Designing a minibinder against a DUF861 domain-containing protein

The target is a DUF861 domain-containing protein from an unclassified Mycolicibacterium.

Target sequence: MKGSAMNVAAGQFRLEDAVLEPFELGPDALISGDPKLEIVALHRTADGTVLAGLFRSTPGEYYVSTPGDEVTLVRKGRLIITADDGSVVDVRSGDVYTLAKGVRYTFKVVEDLEDYFVSSNIDGPAS

Starting binder sequence: MYSSSEEYIEKIKERVERYKKYVKEILELIGKDLEEVRKQGEELLIYFDWLEYYLDRHPDPSAARYIFAYLLDLEEMLEQLEKNAKQ

Modelled complex:
Amino acid sequence: MKGSAMNVAAGQFRLEDAVLEPFELGPDALISGDPKLEIVALHRTADGTVLAGLFRSTPGEYYVSTPGDEVTLVRKGRLIITADDGSVVDVRSGDVYTLAKGVRYTFKVVEDLEDYFVSSNIDGPAS
Amino acid sequence: MYSSSEEYIEKIKERVERYKKYVKEILELIGKDLEEVRKQGEELLIYFDWLEYYLDRHPDPSAARYIFAYLLDLEEMLEQLEKNAKQ
Repeated sequence: MKGSAMNVAAGQFRLEDAVLEPFELGPDALISGDPKLEIVALHRTADGTVLAGLFRSTPGEYYVSTPGDEVTLVRKGRLIITADDGSVVDVRSGDVYTLAKGVRYTFKVVEDLEDYFVSSNIDGPAS
Repeated sequence: MYSSSEEYIEKIKERVERYKKYVKEILELIGKDLEEVRKQGEELLIYFDWLEYYLDRHPDPSAARYIFAYLLDLEEMLEQLEKNAKQ
């Protein structure tokens, strides 16, 4: 059985042309600072299991979790990611990081961050 | 302005409910001879169901990045549906 939309054309995005929109963290997600956050979705699969987009943040510290397994390319800036077990990664422009589905991390944005993320294996009503 | 994590998530859920209601109203107005527009509206309801499913099971403000990536994308799709329904 095929999905409701079958599109075989290759997609293209020019990241330099993306227009991101601001959003606010919830009150319990912010740890410190006054980060200015922006987001845009660039691609979503028809079955809802994959979402890709661009994220920007000025310096600050806050909690982040993802609905799927995330693979993210840091295009600009510096980010320190801490897991609840105390493990730490320190990522910069050109680095790729991963986040486990449903896990909460502490993000400390050290330098104005822009990253391209892909979240996949997202659960939904039929899963 | 939000005073608690519950209020933050609840306001987003309320926004999703309003959008779903609006899509259903559009679908009632367009009749059956606009099949492609109807298909787009039905798919959009499925996508709002995915976001609602997530909000119900993971009411955690730490997921704001995902929530807003998804929500803002669906708002754009709703604007396009509205335009297509008026043609």

Every structure and outcome described here is a computed prediction, not an experimental measurement.

1. The first mutant, S5D+E43Q+R65S, is compared with the starting binder, which serves as the reference until a mutant surpasses it. Binder Ser5 hydrogen-bonds to target Asp28, and Glu43 has no steady contact. Arg65 lies against target Phe23, Ile39 and Phe55 and forms a salt bridge with target Glu70. With these mutations in place, the binder is predicted to underperform the reference by a wide margin, and no reliable complex emerges. Serine cannot supply that salt bridge, and Asp5 would face another acid, so either change could be responsible.

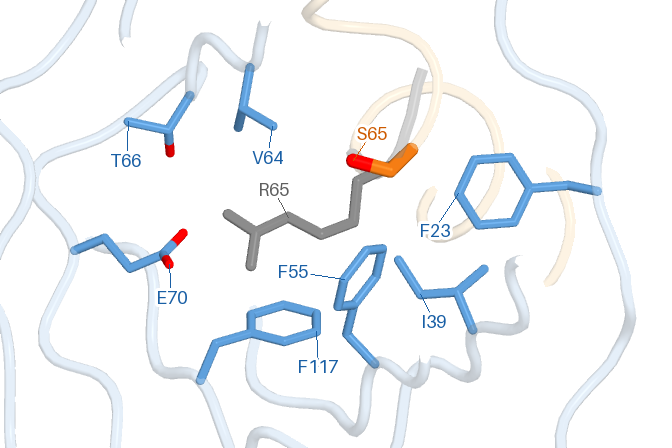
R65S near target Phe23, Ile39, Phe55 and Glu70, with the old side chain in gray, the new one in orange and target residues in blue. These views use one predicted model apiece and draw its polar contacts as dashes; the text counts only contacts that most of the models share.

2. E43Q+D73S repeats the change at Glu43 and replaces binder Asp73, which touches target Ala41 and forms a salt bridge with target Arg44. The predicted consequence for complex formation is essentially nil. Ser73 hydrogen-bonds to the same arginine, while Gln43 grazes target Ala46. A neutral polar partner seems sufficient for Arg44, and E43Q now looks an unlikely cause of the first result.

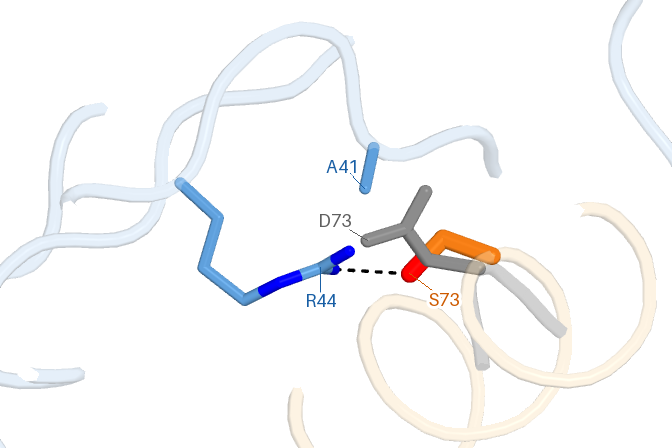
D73S beside target Ala41 and Arg44.

3. E43T+Y54H alters Glu43 again, along with binder Tyr54, which rests on target Pro67. Predicted engagement of the target wanes. Thr43 makes no steady contact. His54 trades the proline for a hydrogen bond to the backbone of target Asp123, and binder Tyr53 leaves target Gly124 and Pro125. The lost ring packing may be worth more than the new polar contacts.

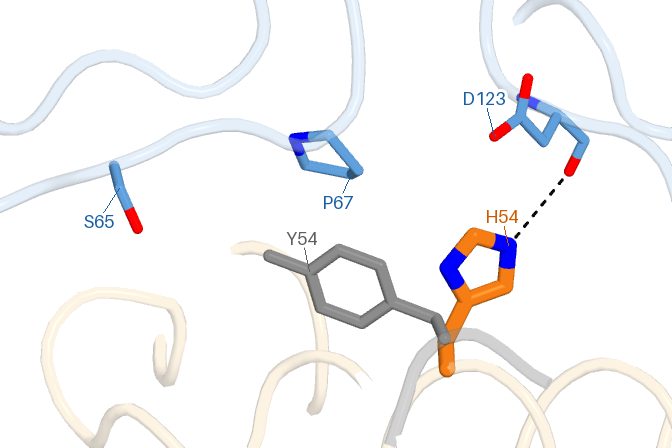
Y54H with target Ser65, Pro67 and Asp123.

4. Y8E+Y66R+L74Q changes both aromatic and aliphatic residues. Binder Tyr8 lies along target Leu25, Gly26 and Pro27 and hydrogen-bonds to the backbone of target Glu24. Binder Tyr66 contacts target Leu51 and Pro67, and Leu74 only brushes target Arg44. Predicted affinity declines steeply, and the mutant has no dependable docked position. Putting charges where aromatic rings covered nonpolar surface is probably costly, although the mutations cannot be judged separately.

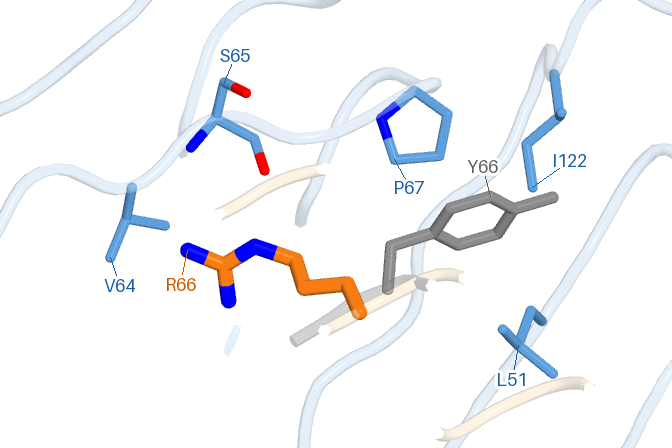
Y66R, with the mutant superimposed on the earlier design's pose, near target Leu51, Val64, Pro67 and Ile122.

5. S5K+Y66A replaces the binder serine bonded to target Asp28 and the tyrosine touching target Leu51 and Pro67. Should these mutations be made, recognition of the target is expected to deteriorate sharply. Despite its positive charge, Lys5 does not pair with Asp28 and merely skims target Pro27. Ala66 keeps Pro67 but not Leu51, and binder Tyr8 loses its backbone hydrogen bond. The result plausibly reflects loosening at both sites.

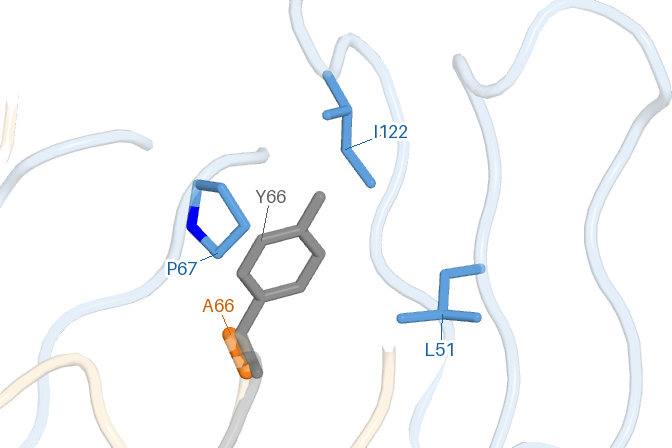
Y66A among target Leu51, Pro67 and Ile122.

6. In K39R+L74I, binder Lys39 starts with no steady contact and Leu74 with only a glancing one to target Arg44. The mutations leave predicted binding about as it is. Neither new residue engages the target consistently, as might be expected of conservative changes outside the main interface.

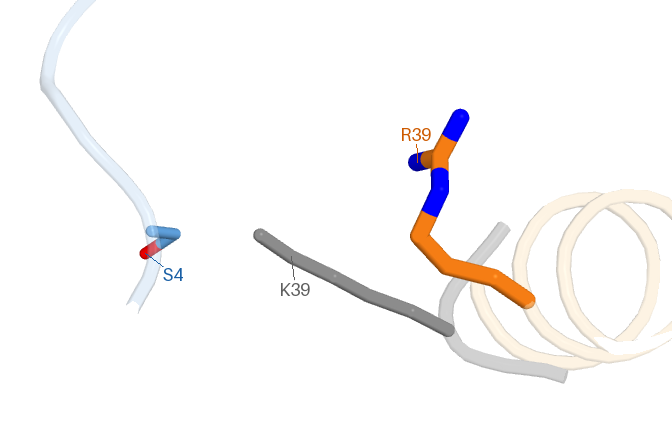
K39R with target Ser4.

7. Y53G removes the binder ring that covers target Gly124 and Pro125. With glycine in place, the binder is predicted to underperform the reference. Gly53 has no steady contact. Binder Tyr47 picks up Pro125 and hydrogen-bonds to target Arg44 and the Ala46 backbone, but this apparently does not compensate. This single mutation shows that the model prefers the tyrosine, probably for its packing and perhaps also because glycine destabilizes helices.

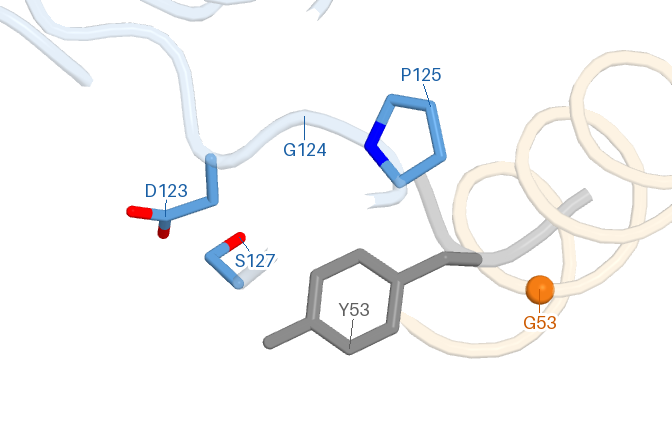
Y53G beside target Asp123, Gly124 and Pro125.

8. Y47L+Y66S replaces binder Tyr47, which leans on target Arg44, and Tyr66, which meets target Leu51 and Pro67. The consequence for complex formation is a predicted loss. Leu47 still touches Arg44, whereas Ser66 retains only Pro67. A salt bridge appears between binder Arg57 and target Asp123 without rescuing the mutant. The reduced bulk at position 66 is the likelier cause, though Y47L may contribute.

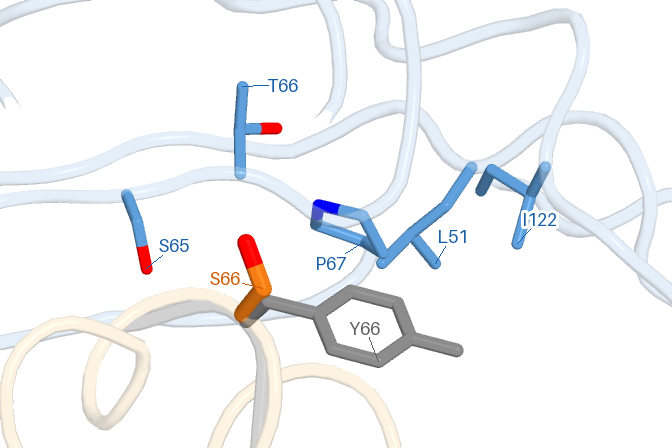
Y66S near target Leu51, Thr66, Pro67 and Ile122.

9. W50H+L72F changes binder Trp50, which spans target Gly48 and the loop from Ile122 to Pro125, and Leu72, which touches only target Glu21. Predicted engagement intensifies, and this mutant becomes the reference. His50 sits against target Asp47, Gly48 and Pro125. Phe72 keeps Glu21 and extends to target Pro22, Phe23 and Ile39. An aromatic ring suits that nonpolar patch and may explain the gain, but neither mutation is tested alone.

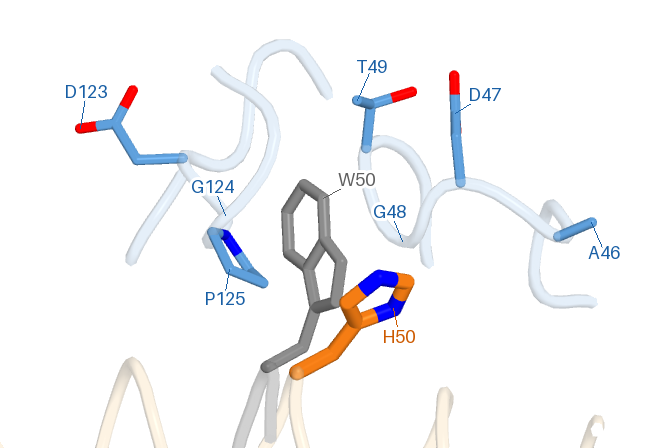
W50H with target Asp47, Gly48, Asp123, Gly124 and Pro125.

10. S4P+Y47W alters binder Ser4, in slight contact with target Pro27, and Tyr47, now against target Arg44 and Ala46. Predicted affinity shows no real departure from the reference. Pro4 settles onto Pro27, and Trp47 reaches further to target Gly48 and Pro125, but binder Tyr53 loses Gly124 and Pro125. The larger ring may simply take over surface that was already covered.

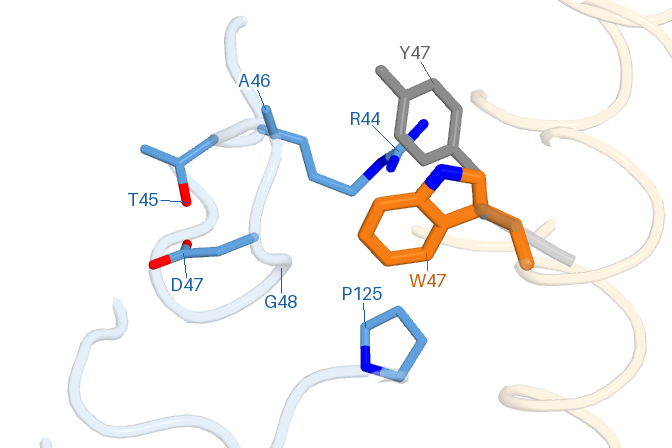
Y47W near target Arg44, Ala46, Gly48 and Pro125.

11. In S62T+A64H+N84L, binder Ser62 initially touches target Tyr63, Val64 and Arg104 and hydrogen-bonds to target Ser65, including a backbone-to-backbone bond. Binder Ala64 touches target Phe23, and Asn84 has no steady partner. Should these mutations be made, recognition is expected to improve, so all are carried into the new reference. Thr62 preserves the bonds to Ser65, which binder Asp60 and Ala63 now also engage. His64 contacts target Phe23, Leu25 and Tyr62 and hydrogen-bonds to the backbone of target Tyr63. Leu84 stays clear of the target. Histidine's combination of a flat ring and polar atoms is a plausible, though unisolated, source of the gain.

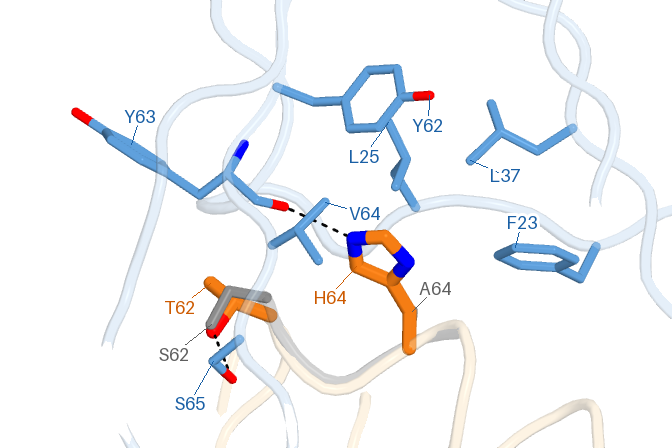
S62T and A64H among target Phe23, Leu25, Tyr62, Tyr63, Val64 and Ser65.

12. I30L changes a binder loop residue with no steady target contact. Its predicted effect on binding is negligible. Leu30 likewise stays out of the interface, so swapping these similar side chains probably changes nothing the target encounters.

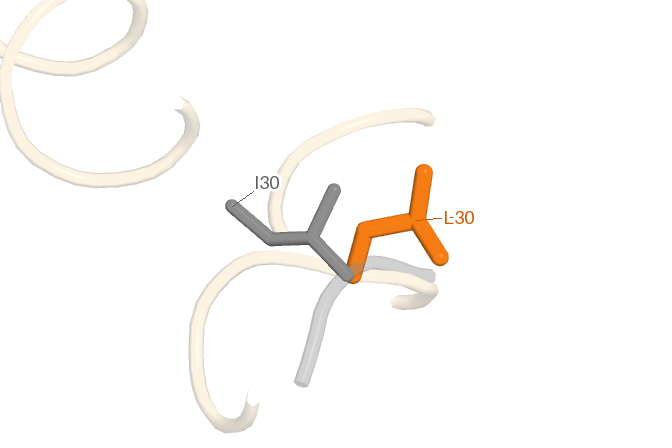
I30L, with no target residue close enough to be drawn.

13. S5G+A69K replaces binder Ser5, the hydrogen-bond partner of target Asp28, and Ala69, which sits against target Ile39 and Ala41. With both in place, the binder is predicted to fall far short of the reference. Gly5 makes only faint contact with target Pro27 and Asp28. Lys69 still touches Ile39 and Ala41, but the binder shifts on the target. A long, charged side chain probably fits this nonpolar spot poorly, and the missing hydrogen bond may add to the cost.

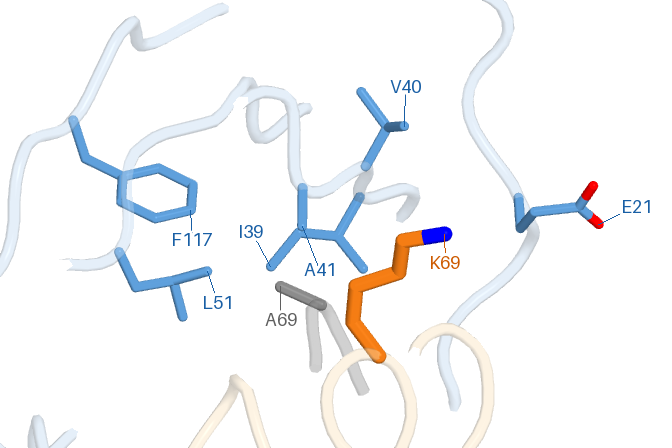
A69K near target Glu21, Ile39, Ala41 and Leu51.

14. A69L changes the same alanine, facing target Ile39 and Ala41, on its own. The consequence for complex formation is a large predicted loss. Leu69 adds contacts with target Val40 and Leu51, yet binder Tyr8 loses its hold on target Glu24 and Leu25, and His64 leaves target Phe23. Since leucine is uncharged, size is the likely problem it shares with lysine. A bulky residue here may prop the helix away from the target, so added local contacts need not mean a better interface.

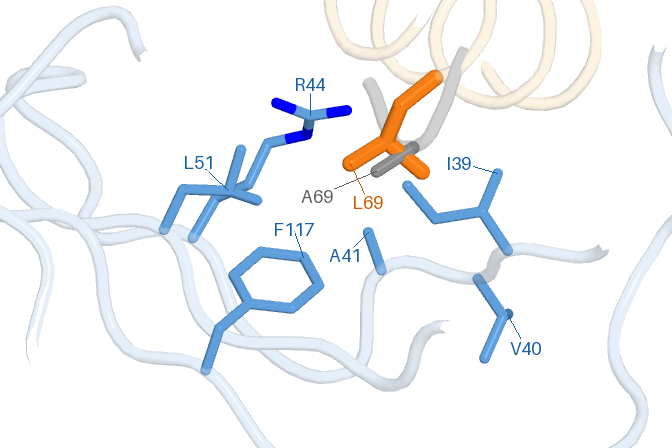
A69L against target Ile39, Val40, Ala41 and Leu51.

15. R65K+F72N+E75D alters the binder's third helix. Arg65 now contacts target Ile39, Phe55 and Phe107 and forms salt bridges with target Glu70 and Asp115. Phe72 covers target Glu21, Pro22, Phe23 and Ile39, while Glu75 lies near the like-charged Glu21. Predicted engagement wanes drastically, leaving no trustworthy model of the complex. Lysine keeps the charge but lacks arginine's flat guanidinium group, which can bridge acids and lie against rings. Asparagine gives up the aromatic surface, and aspartate remains negative. The losses at 65 and 72 are both credible causes.

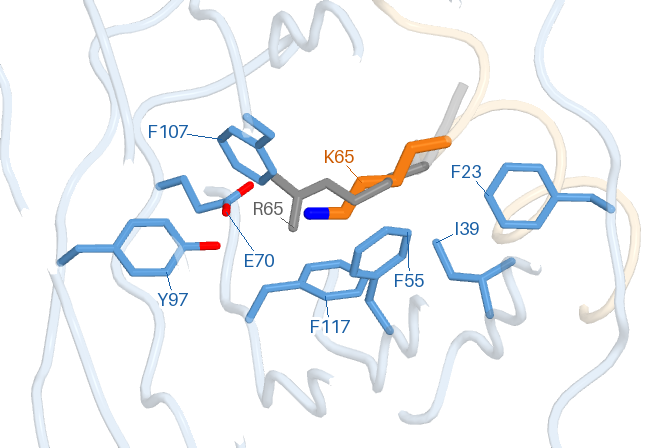
R65K among target Phe23, Ile39, Phe55, Glu70 and Phe107.

16. Y70W enlarges the binder ring that lies against target Arg44. Predicted affinity improves, and the mutant becomes the reference. Trp70 has the same partner, and its broader indole may make a better cation–π surface for arginine. Elsewhere, binder Arg65 exchanges target Ile39 for Phe23 and gains a hydrogen bond to target Tyr97. The gain belongs to this one mutation, although the contacts alone do not settle its mechanism.

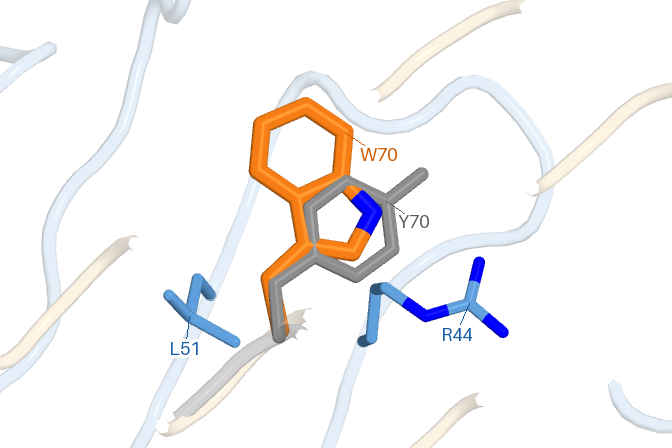
Y70W beside target Arg44 and Leu51.

17. S4M+Y66L replaces binder Ser4, now resting on target Pro27, and Tyr66. In this reference, the tyrosine contacts the target stretch from Val64 to Pro67, as well as Phe117 and Ser119, and hydrogen-bonds to target Glu70. Should these mutations be made, recognition is expected to deteriorate markedly. Met4 has no steady contact, and Leu66 keeps only Pro67. Hydrophobicity alone seems unable to replace tyrosine's reach and hydroxyl. Every mutant lacking Tyr66 fares worse, though each also carries another mutation.

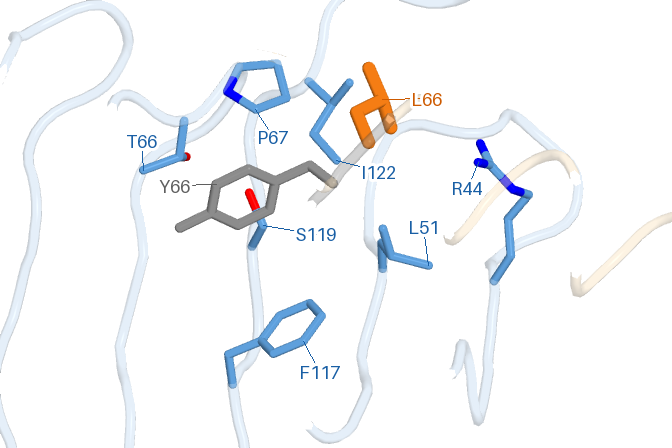
Y66L near target Thr66, Pro67, Phe117 and Ser119.

The best design is mutant 16, which carries W50H+S62T+A64H+Y70W+L72F+N84L. It is predicted to bind far better than the starting binder, and its interface is modelled with confidence.

Final binder sequence: MYSSSEEYIEKIKERVERYKKYVKEILELIGKDLEEVRKQGEELLIYFDHLEYYLDRHPDPTAHRYIFAWLFDLEEMLEQLEKLAKQ

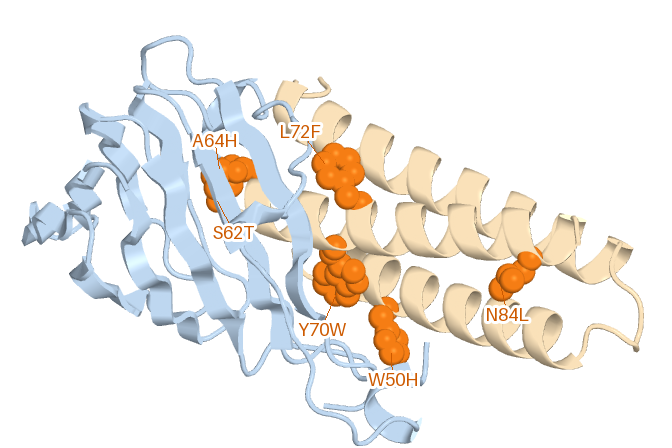
The whole final complex, with the target in pale blue, the binder in pale orange and side chains that differ from the start as orange spheres.

For this target, the predictions favor an interface centered on the binder's third helix. Arg65 and Tyr66 appear to anchor it, presenting flat, polar-tipped side chains to a site that mixes phenylalanines with target Glu70 and Asp115. Position 69 should stay small, as alanine, against target Ile39 and Ala41. Target Arg44 is best served by tryptophan at 70, with aspartate or serine at 73. Rings at 64 and 72, histidine and phenylalanine here, cover the patch around target Phe23, while a hydroxyl residue at 62 bonds to target Ser65. The support for positions 53, 69 and 70 comes from single mutations, and the rest is inferred from combinations.

At the edges, the predictions favor keeping Tyr53 on target Gly124 and Pro125, Tyr54 on target Pro67, and Ser5 and Tyr8 along the target segment from Glu24 to Asp28. Binder positions 30, 39, 43 and 74 appear to tolerate conservative changes. The changes to avoid are adding bulk at 69, replacing Arg65 or Tyr66 even with a residue of similar charge or hydrophobicity, and stripping aromatic rings from the target's nonpolar surfaces.